# Recognizing an acidic, helical face of a Nocardia TetR regulator

A surface that mixes carboxylates with hydrocarbon poses a chemical problem: its nonpolar patches favor burial, while the charged groups beside them are costly to strip of water. A mostly helical face of a TetR family transcriptional regulator from Nocardia presented this problem to a 122-residue nanobody. All structures and binding effects described here were predicted by computation, not measured in a laboratory.

Target sequence: MRGNDSGSDPKSVMRLGFELAIVLLDATEAVATQALERLEVAAGDWARDGVPIDTVQHAIHRGVKVSLDRIDPTGERGCADRAFLVDMLDLLTSTVSRAYVAAIQDP

Starting nanobody: EVQLQASGGGLVQAGGSLRLSCAASGSNLTVLSMAWYRQSPGKERELVAKSFLFRTSYADSVKGRFTISNDAAKNTVDLQMNSLKPEDTAVYYCNANARVYRRGSAYSENVWGQGTQVTVSS

Co-folded model of the target and the binder:
Amino acid sequence: MRGNDSGSDPKSVMRLGFELAIVLLDATEAVATQALERLEVAAGDWARDGVPIDTVQHAIHRGVKVSLDRIDPTGERGCADRAFLVDMLDLLTSTVSRAYVAAIQDP
Amino acid sequence: EVQLQASGGGLVQAGGSLRLSCAASGSNLTVLSMAWYRQSPGKERELVAKSFLFRTSYADSVKGRFTISNDAAKNTVDLQMNSLKPEDTAVYYCNANARVYRRGSAYSENVWGQGTQVTVSS
């Protein structure tokens, strides 16, 4: 699989953020863990390829925002889903940051 | 390298409340799940409540009485125990699964805290 160029593409990164937000909303633990591992690997590759971390973080934010815009903001269910996506934004951006830091420490 | 510090517990009368706390510490980690288990004498350790990525689940015997809450900034999970019954008497243990980031890699750790006694008198 030859994904480095497509992995650096802004649309691909934004799609990843949206897909992760959707997957994590309804995922089992196994699926959610796998999705986070994919993000960790991708972030490490982006760091080594010199992709600016801001490019990745902005793409994640835009992807989660698309998910937020699709939720009915009213009612108990909508409030809970919105809160979950905000927490998810924290998790996704923190994961990328930690993977970038770890990649810098590699030798 | 991930360590769990549990606190709380003690003696309380039936109908009372207690709050347990569990904090995860370690460098450069993401806590994926934290859970509370309990073990009564002569019985197997059973899952009481679990928080995984901001979702919660409970054993049937504690639903509506116990509430697990997560503070990601502090890497802590609390178990608020209300309407306590003598049957809730047990040693309570916290457990965490975390992703640890080191030298360009990540790996999972599953860690147990020390037990804390909860005793509910009739």

Residues are numbered sequentially along each chain, without an antibody numbering scheme. Every mutation was made in the binder, and each trial was built on and compared with the incumbent, the best design up to that point.

## CDR1 and the helical face

What p.Leu32Phe did to predicted binding in trial 1 was reduce it sharply. Binder Leu32 had only grazed target Thr33 and Leu36, and the variant could not be placed reliably on the target. A light contact need not mean spare room, and the rigid ring may have been too bulky.

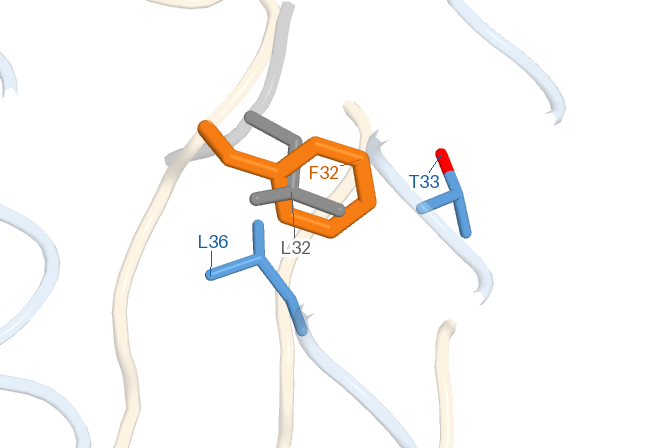
The p.Leu32Phe site beside target Thr33 and Leu36, with the old side chain gray, the new one orange and target residues blue. Only one of the repeated predictions is pictured each time, with dashes for its possible hydrogen bonds; the text goes by what most predictions agree on, which may be fewer bonds.

In the p.Thr30Gln + p.Arg102Gly variant of trial 2, predicted recognition of the target was intact. Binder Thr30 had hydrogen-bonded to target Arg98; the longer glutamine instead lay against target Leu91 and bonded to its backbone and to Thr95. Binder position 102 remained marginal, while contacts from binder Asn28 and Gly104 disappeared. Gains and losses may have cancelled, and the incumbent stayed.

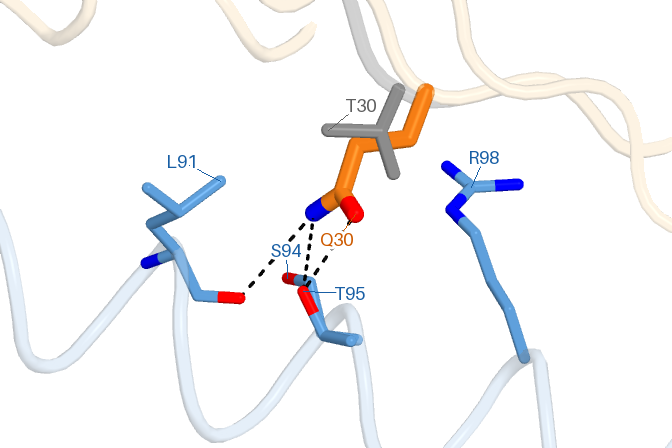
The p.Thr30Gln site with target Leu91, Ser94, Thr95 and Arg98.

Trial 3, p.Thr30Ala, left modelled binding essentially unaltered. A methyl group resting on target Arg98 replaced the threonine's hydrogen bond, suggesting that this bond was worth little. The mutation was not kept.

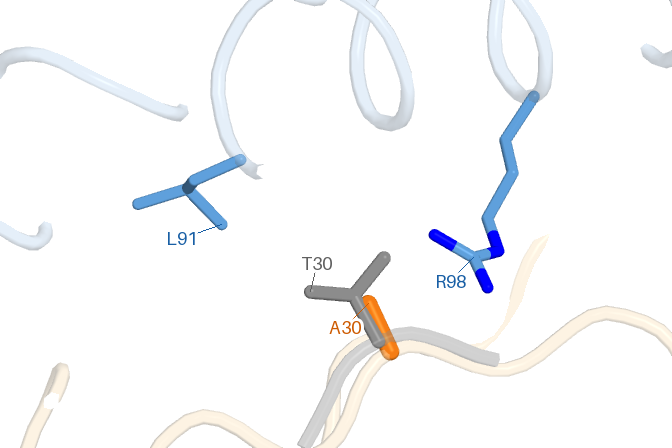
The p.Thr30Ala site with target Leu91 and Arg98.

## CDR2 and its neighboring loops

The computed verdict on p.Leu29Ser + p.Arg55Ile, trial 4, was much worsened binding. Binder Leu29 had bonded to target Arg98 through its backbone, while binder Arg55 had lain on target Phe84 and bonded to the backbone of Leu24, Leu25 and Ala27. No dependable complex emerged. Isoleucine cannot donate those side-chain hydrogen bonds, although either mutation could have been responsible.

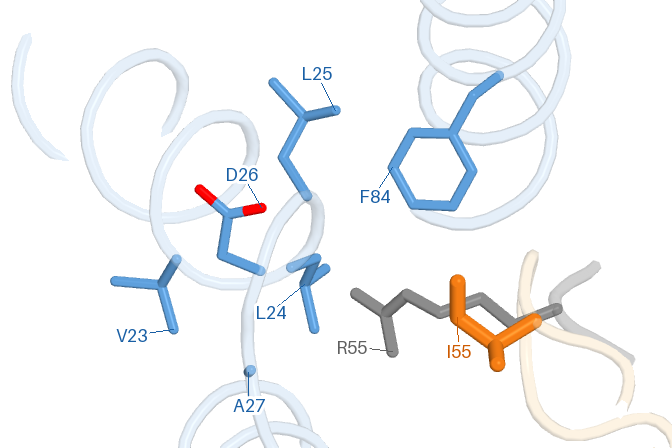
The p.Arg55Ile variant laid onto the earlier pose, with target Val23 through Ala27 and Phe84.

As far as predicted binding went, p.Lys50Pro + p.Leu53Met in trial 5 was strongly detrimental. Binder Lys50 had formed a salt bridge with target Glu29, and binder Leu53 had packed against target Leu36 and Leu91. The variant's placement was uncertain. Proline removed a charge and may have distorted the backbone, but methionine's share could not be separated.

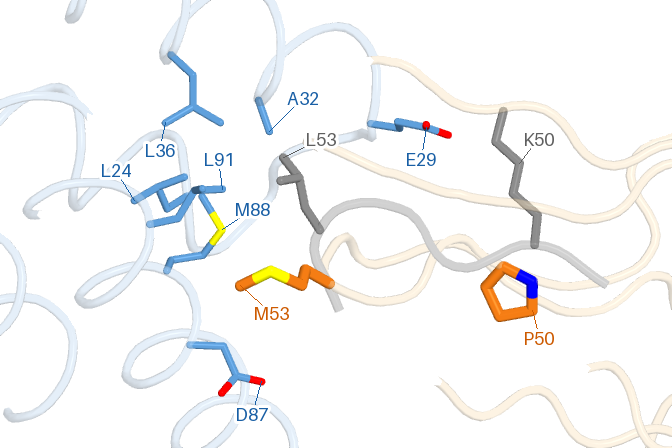
The p.Lys50Pro + p.Leu53Met sites with target residues including Glu29, Leu36 and Leu91.

In trial 6, p.Phe52Lys reduced predicted binding severely. The binder's ring had rested on target Glu29 and Ala32, and lysine gave no convincing pose. Despite the nearby carboxylate, this position seemed to need a broad nonpolar surface more than a positive charge.

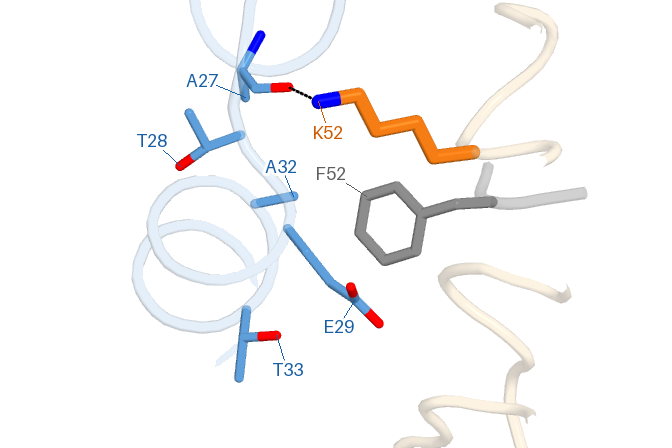
The p.Phe52Lys site with target Ala27, Thr28, Glu29, Ala32 and Thr33.

## CDR3, CDR1 and the target's glutamates

In the p.Tyr101Arg variant of trial 7, modelled recognition was poorer. Binder Tyr101 had packed against target Glu40 and Arg98 and hydrogen-bonded to Glu40; its replacement left the pose unresolved. A neutral ring can lie between opposite charges, whereas arginine might have been repelled by target Arg98.

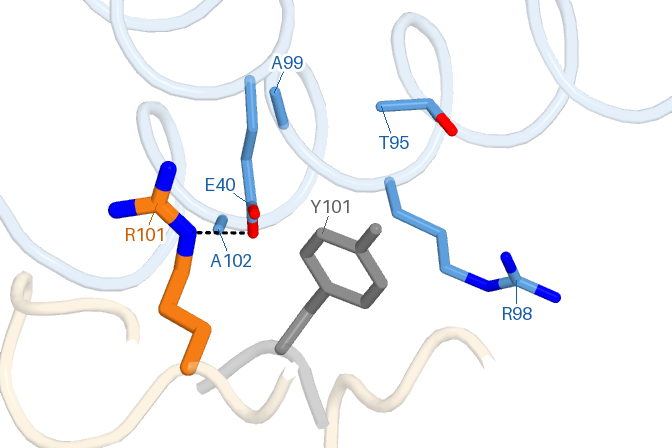
The p.Tyr101Arg site with target Glu40, Thr95, Arg98, Ala99 and Ala102.

The model indicated improved binding for p.Leu32Ile + p.Arg99Leu in trial 8, and this variant became the incumbent. Binder Arg99 had formed salt bridges with target Glu37 and Glu40; leucine instead packed on target Thr33, Leu36 and Glu37. Binder Ile32, like its predecessor, made only light contact.

The pose also shifted. Binder Ser33 gained a hydrogen bond to target Glu29, binder Phe52 reached target Thr28 and Phe84, and binder residues 28 to 30 released target Arg98. Better burial may have outweighed the salt bridges, which often contribute little when exposed to water, but neither mutation was tested alone.

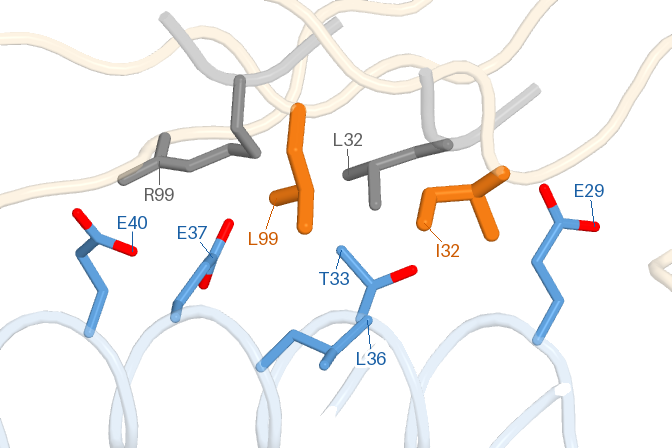
The p.Leu32Ile + p.Arg99Leu sites with target Glu29, Thr33, Leu36, Glu37 and Glu40.

For p.Lys50Ser + p.Ser105His, trial 9, the predicted verdict was far weaker binding. Binder Ser105 had merely brushed target Glu40 and Val41, and the variant found no reliable pose. This second loss of the bridge from binder Lys50 to target Glu29 suggested that it mattered, though another mutation again clouded the inference.

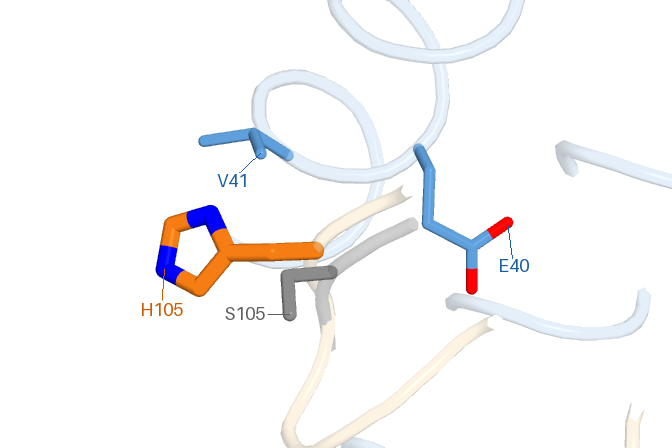
The p.Ser105His variant laid onto the earlier pose, with target Glu40 and Val41.

Trial 10, p.Ser33Phe + p.Arg55Asn, was highly detrimental to computed binding. Binder Ser33 had bonded to target Glu29, while binder Arg55 had engaged the target's Ala27 backbone, Asp81 carboxylate and Phe84 ring. No trustworthy complex formed. Phenylalanine lacks the hydroxyl, and asparagine lacks arginine's reach and charge, so either could have contributed.

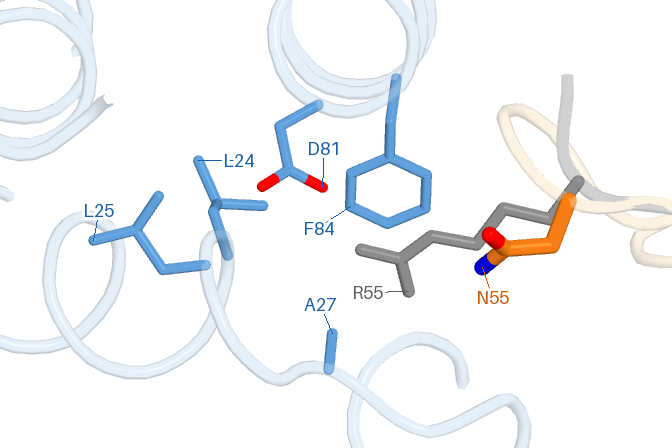
The p.Arg55Asn variant laid onto the earlier pose, with target Leu24, Leu25, Ala27, Asp81 and Phe84.

What p.Ser33Asp did in trial 11 was cut predicted binding drastically. The binder lost its hydrogen-bond donor to target Glu29, and its placement became uncertain. Setting one carboxylate against another probably turned attraction into repulsion.

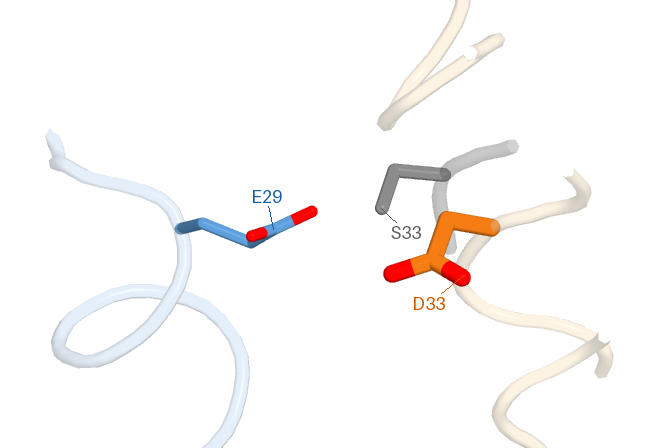
The p.Ser33Asp site with target Glu29.

With p.Ser33Arg + p.Asn97Leu in trial 12, predicted recognition was poorer. Binder Ser33 and Asn97 had both bonded to target Glu29, and Asn97 also to target Thr33. In a different pose, the arginine bonded to the backbone of target Ala27 and the leucine just reached target Leu25. Compact donors seemed to suit Glu29 better than this pair, even with its added positive charge.

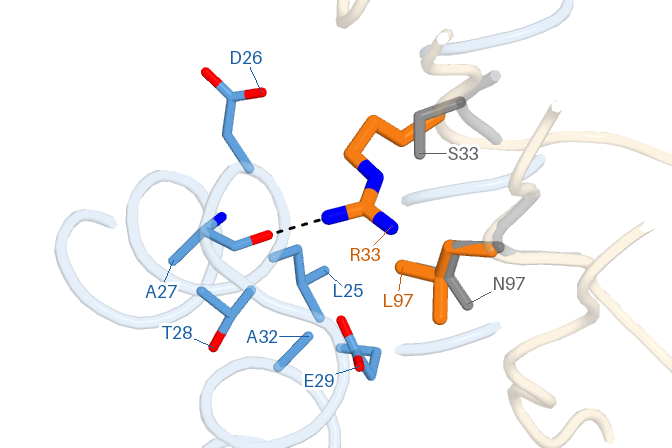
The p.Ser33Arg + p.Asn97Leu sites, with the old binder laid onto the new pose, beside target Leu25 through Glu29 and Ala32.

Trial 13, p.Tyr101Phe, returned greatly impaired binding in the model. In the incumbent, binder Tyr101 packed on target Glu40 and Arg98 and hydrogen-bonded to Arg98; phenylalanine yielded no credible pose. Only the hydroxyl had been removed, implying that the ring alone was insufficient in these charged surroundings.

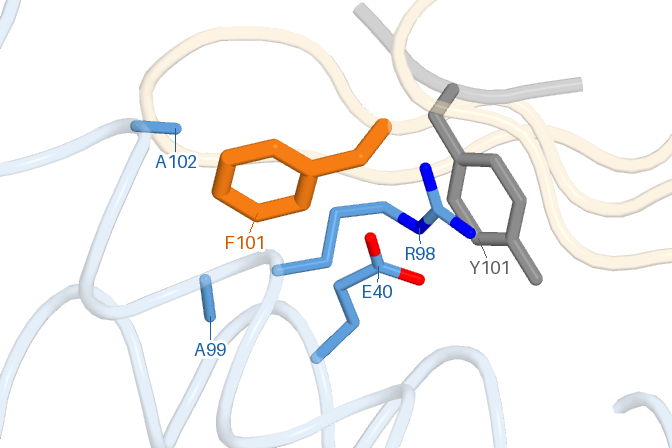
The p.Tyr101Phe site with target Glu40, Arg98, Ala99 and Ala102.

The verdict on p.Tyr101Asp + p.Arg103Lys, trial 14, was worsened predicted binding. The aspartate gave up tyrosine's packing and brought a negative charge close to target Glu40, while the lysine failed to keep binder Arg103's salt bridge with target Asp106. Both changes plausibly cost something, despite new contacts from binder Thr30 and Ile32. The contacts did not explain why this pair suffered less than phenylalanine alone.

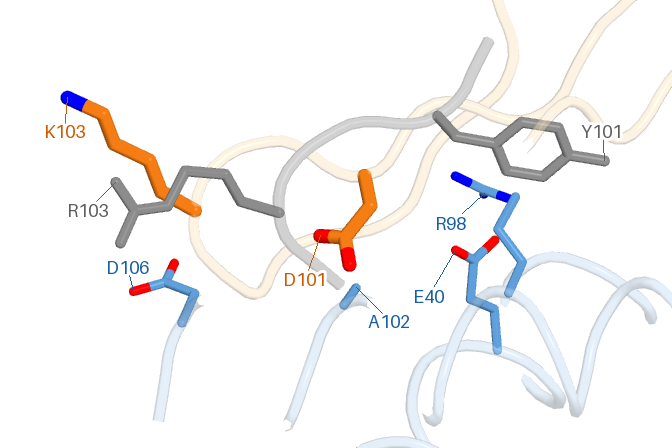
The p.Tyr101Asp + p.Arg103Lys sites with target Glu40, Arg98, Ala102 and Asp106.

## The surface around target Phe84

For predicted binding, p.Phe54Ile in trial 15 was beneficial, and it was carried forward. Binder Phe54 had packed on target Ala80 and Ala83; isoleucine packed on Ala83 and Phe84, retaining the backbone bond to target Asp87. Elsewhere, binder Thr30 regained target Arg98 and binder Ile32 settled against target Thr33 and Leu36, while binder Arg103 and Ala106 lost contacts. The smaller side chain may have seated more easily against the helix.

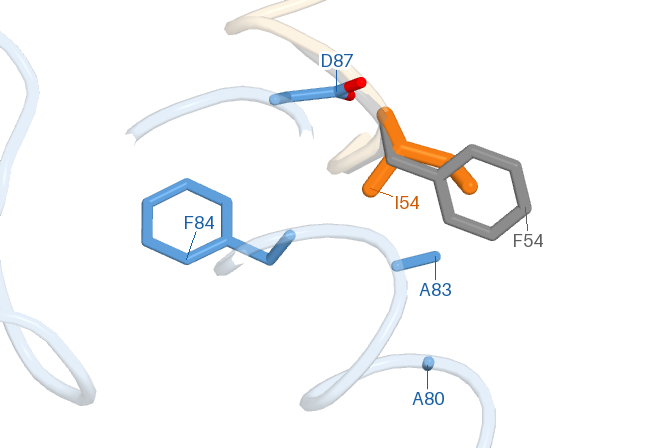
The p.Phe54Ile site with target Ala80, Ala83, Phe84 and Asp87.

The effect of p.Phe52Trp + p.Leu53Val in trial 16 was to reduce modelled binding. Tryptophan kept the phenylalanine's contacts and added target Ala27, but valine held only target Phe84 and Asp87, losing the leucine's reach to Met88 and Leu91. Binder Arg55 also lost its bridge to target Asp81, though it gained a bond to the Ala27 backbone. Lost hydrophobic packing was a plausible cause, but crowding by tryptophan could not be excluded.

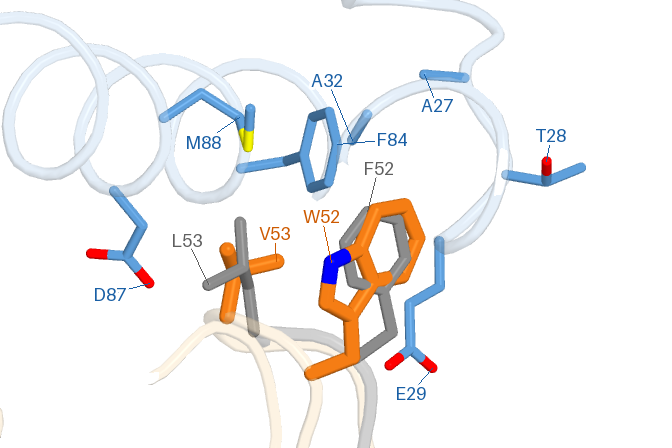
The p.Phe52Trp + p.Leu53Val sites with target residues including Ala27, Ala32, Phe84, Asp87 and Met88.

In the p.Phe52Asn + p.Ala106Arg variant of trial 17, computed recognition was far poorer. Binder Phe52 had spanned target Thr28, Glu29, Ala32 and Phe84, and binder Ala106 had sat against target Glu40. The pose was no longer well defined. As with lysine earlier, losing the ring may have been the cause, although the bulky arginine could also have interfered.

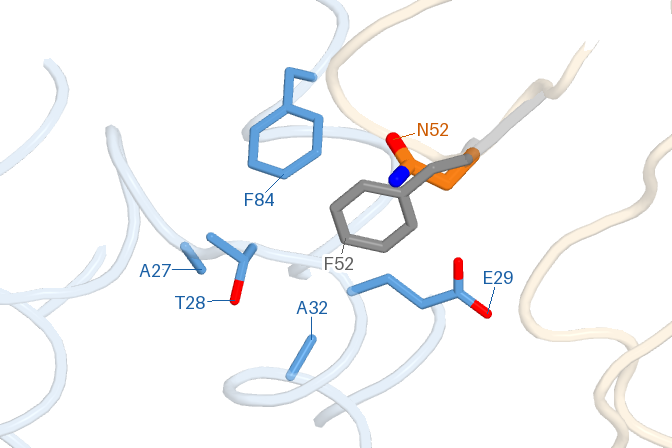
The p.Phe52Asn variant laid onto the earlier pose, with target Ala27, Thr28, Glu29, Ala32 and Phe84.

The model's result for p.Thr30Gln + p.Ile54Ser in trial 18 was improved binding, making this the incumbent. Glutamine exchanged the threonine's bond to target Arg98 for packing on target Leu91. Serine kept the contact with target Ala83 and the backbone bond to Asp87, and traded packing on Phe84 for hydrogen bonds to the Phe84 backbone and to Asp87. Binder Tyr101 also gained contact with target Thr95. A small hydroxyl seemed well suited beside the carboxylate, but credit remained shared, since glutamine's earlier neutral result came with another partner and pose.

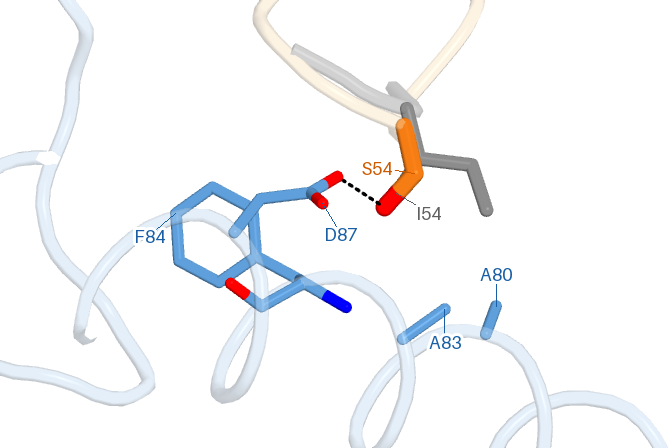
The p.Ile54Ser site with target Ala80, Ala83, Phe84 and Asp87.

Trial 19, p.Asn28Trp + p.Arg55Val, drew a verdict of much weaker predicted binding. Binder Asn28 had skimmed target Arg98, and tryptophan found no consistent partner. Valine still packed on target Phe84 but lost the arginine's bonds to target Asp81 and the Leu25 backbone. Binder Ser54 and Tyr101 each lost a packing contact too. Those losses apparently outweighed any relief from removing a positive charge near target Arg77, though tryptophan's role was not isolated.

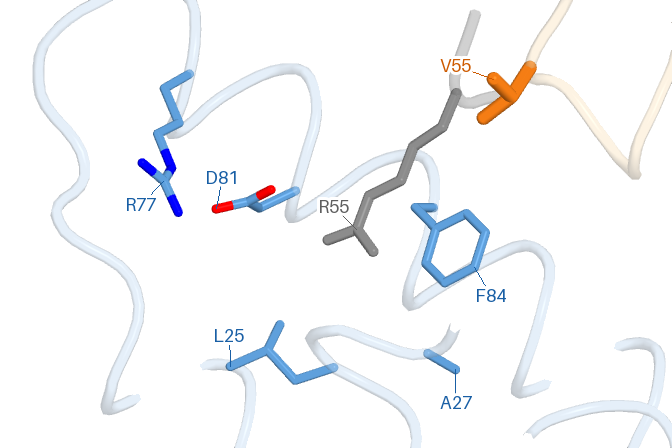
The p.Arg55Val site with target Leu25, Ala27, Arg77, Asp81 and Phe84.

## The interface as a whole

The best design came from trial 18 and carried p.Thr30Gln + p.Leu32Ile + p.Phe54Ser + p.Arg99Leu. It was predicted to bind far better than the starting nanobody, with a confidently modelled interface.

Final nanobody: EVQLQASGGGLVQAGGSLRLSCAASGSNLQVISMAWYRQSPGKERELVAKSFLSRTSYADSVKGRFTISNDAAKNTVDLQMNSLKPEDTAVYYCNANALVYRRGSAYSENVWGQGTQVTVSS

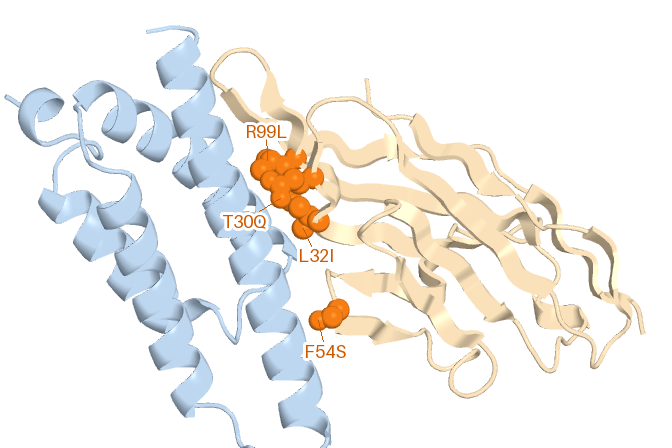
The whole final complex, with the target pale blue, the binder pale orange and side chains that differ from the start as orange spheres.

The predictions favored a nonpolar center bordered by well-placed hydrogen-bond donors. In the center, binder Phe52 covered target Ala32 and Phe84, binder Leu53 reached target Met88 and Leu91, and binder Ile32 met target Thr33 and Leu36. Around it, binder Ser33, Lys50 and Asn97 converged on target Glu29, binder Ser54 served target Asp87, and binder Arg55 linked target Asp81 to a loop backbone. Binder Tyr101 offered both ring and hydroxyl among target Glu40, Thr95 and Arg98. Binder position 30 tolerated variety, and Leu99 arrived in a favorable pair, although it was not among the firm contacts of the final model.

In the binder, the predictions argued against a ring at position 32, an acid at 33, a polar replacement at 52, and any of the tested substitutes for Tyr101. On evidence from paired mutations only, they also favored keeping Lys50, Leu53, Arg55 and Asn97. Adding positive charge never improved predicted binding to this acidic face, which favored donors of the right length and position alongside close nonpolar packing.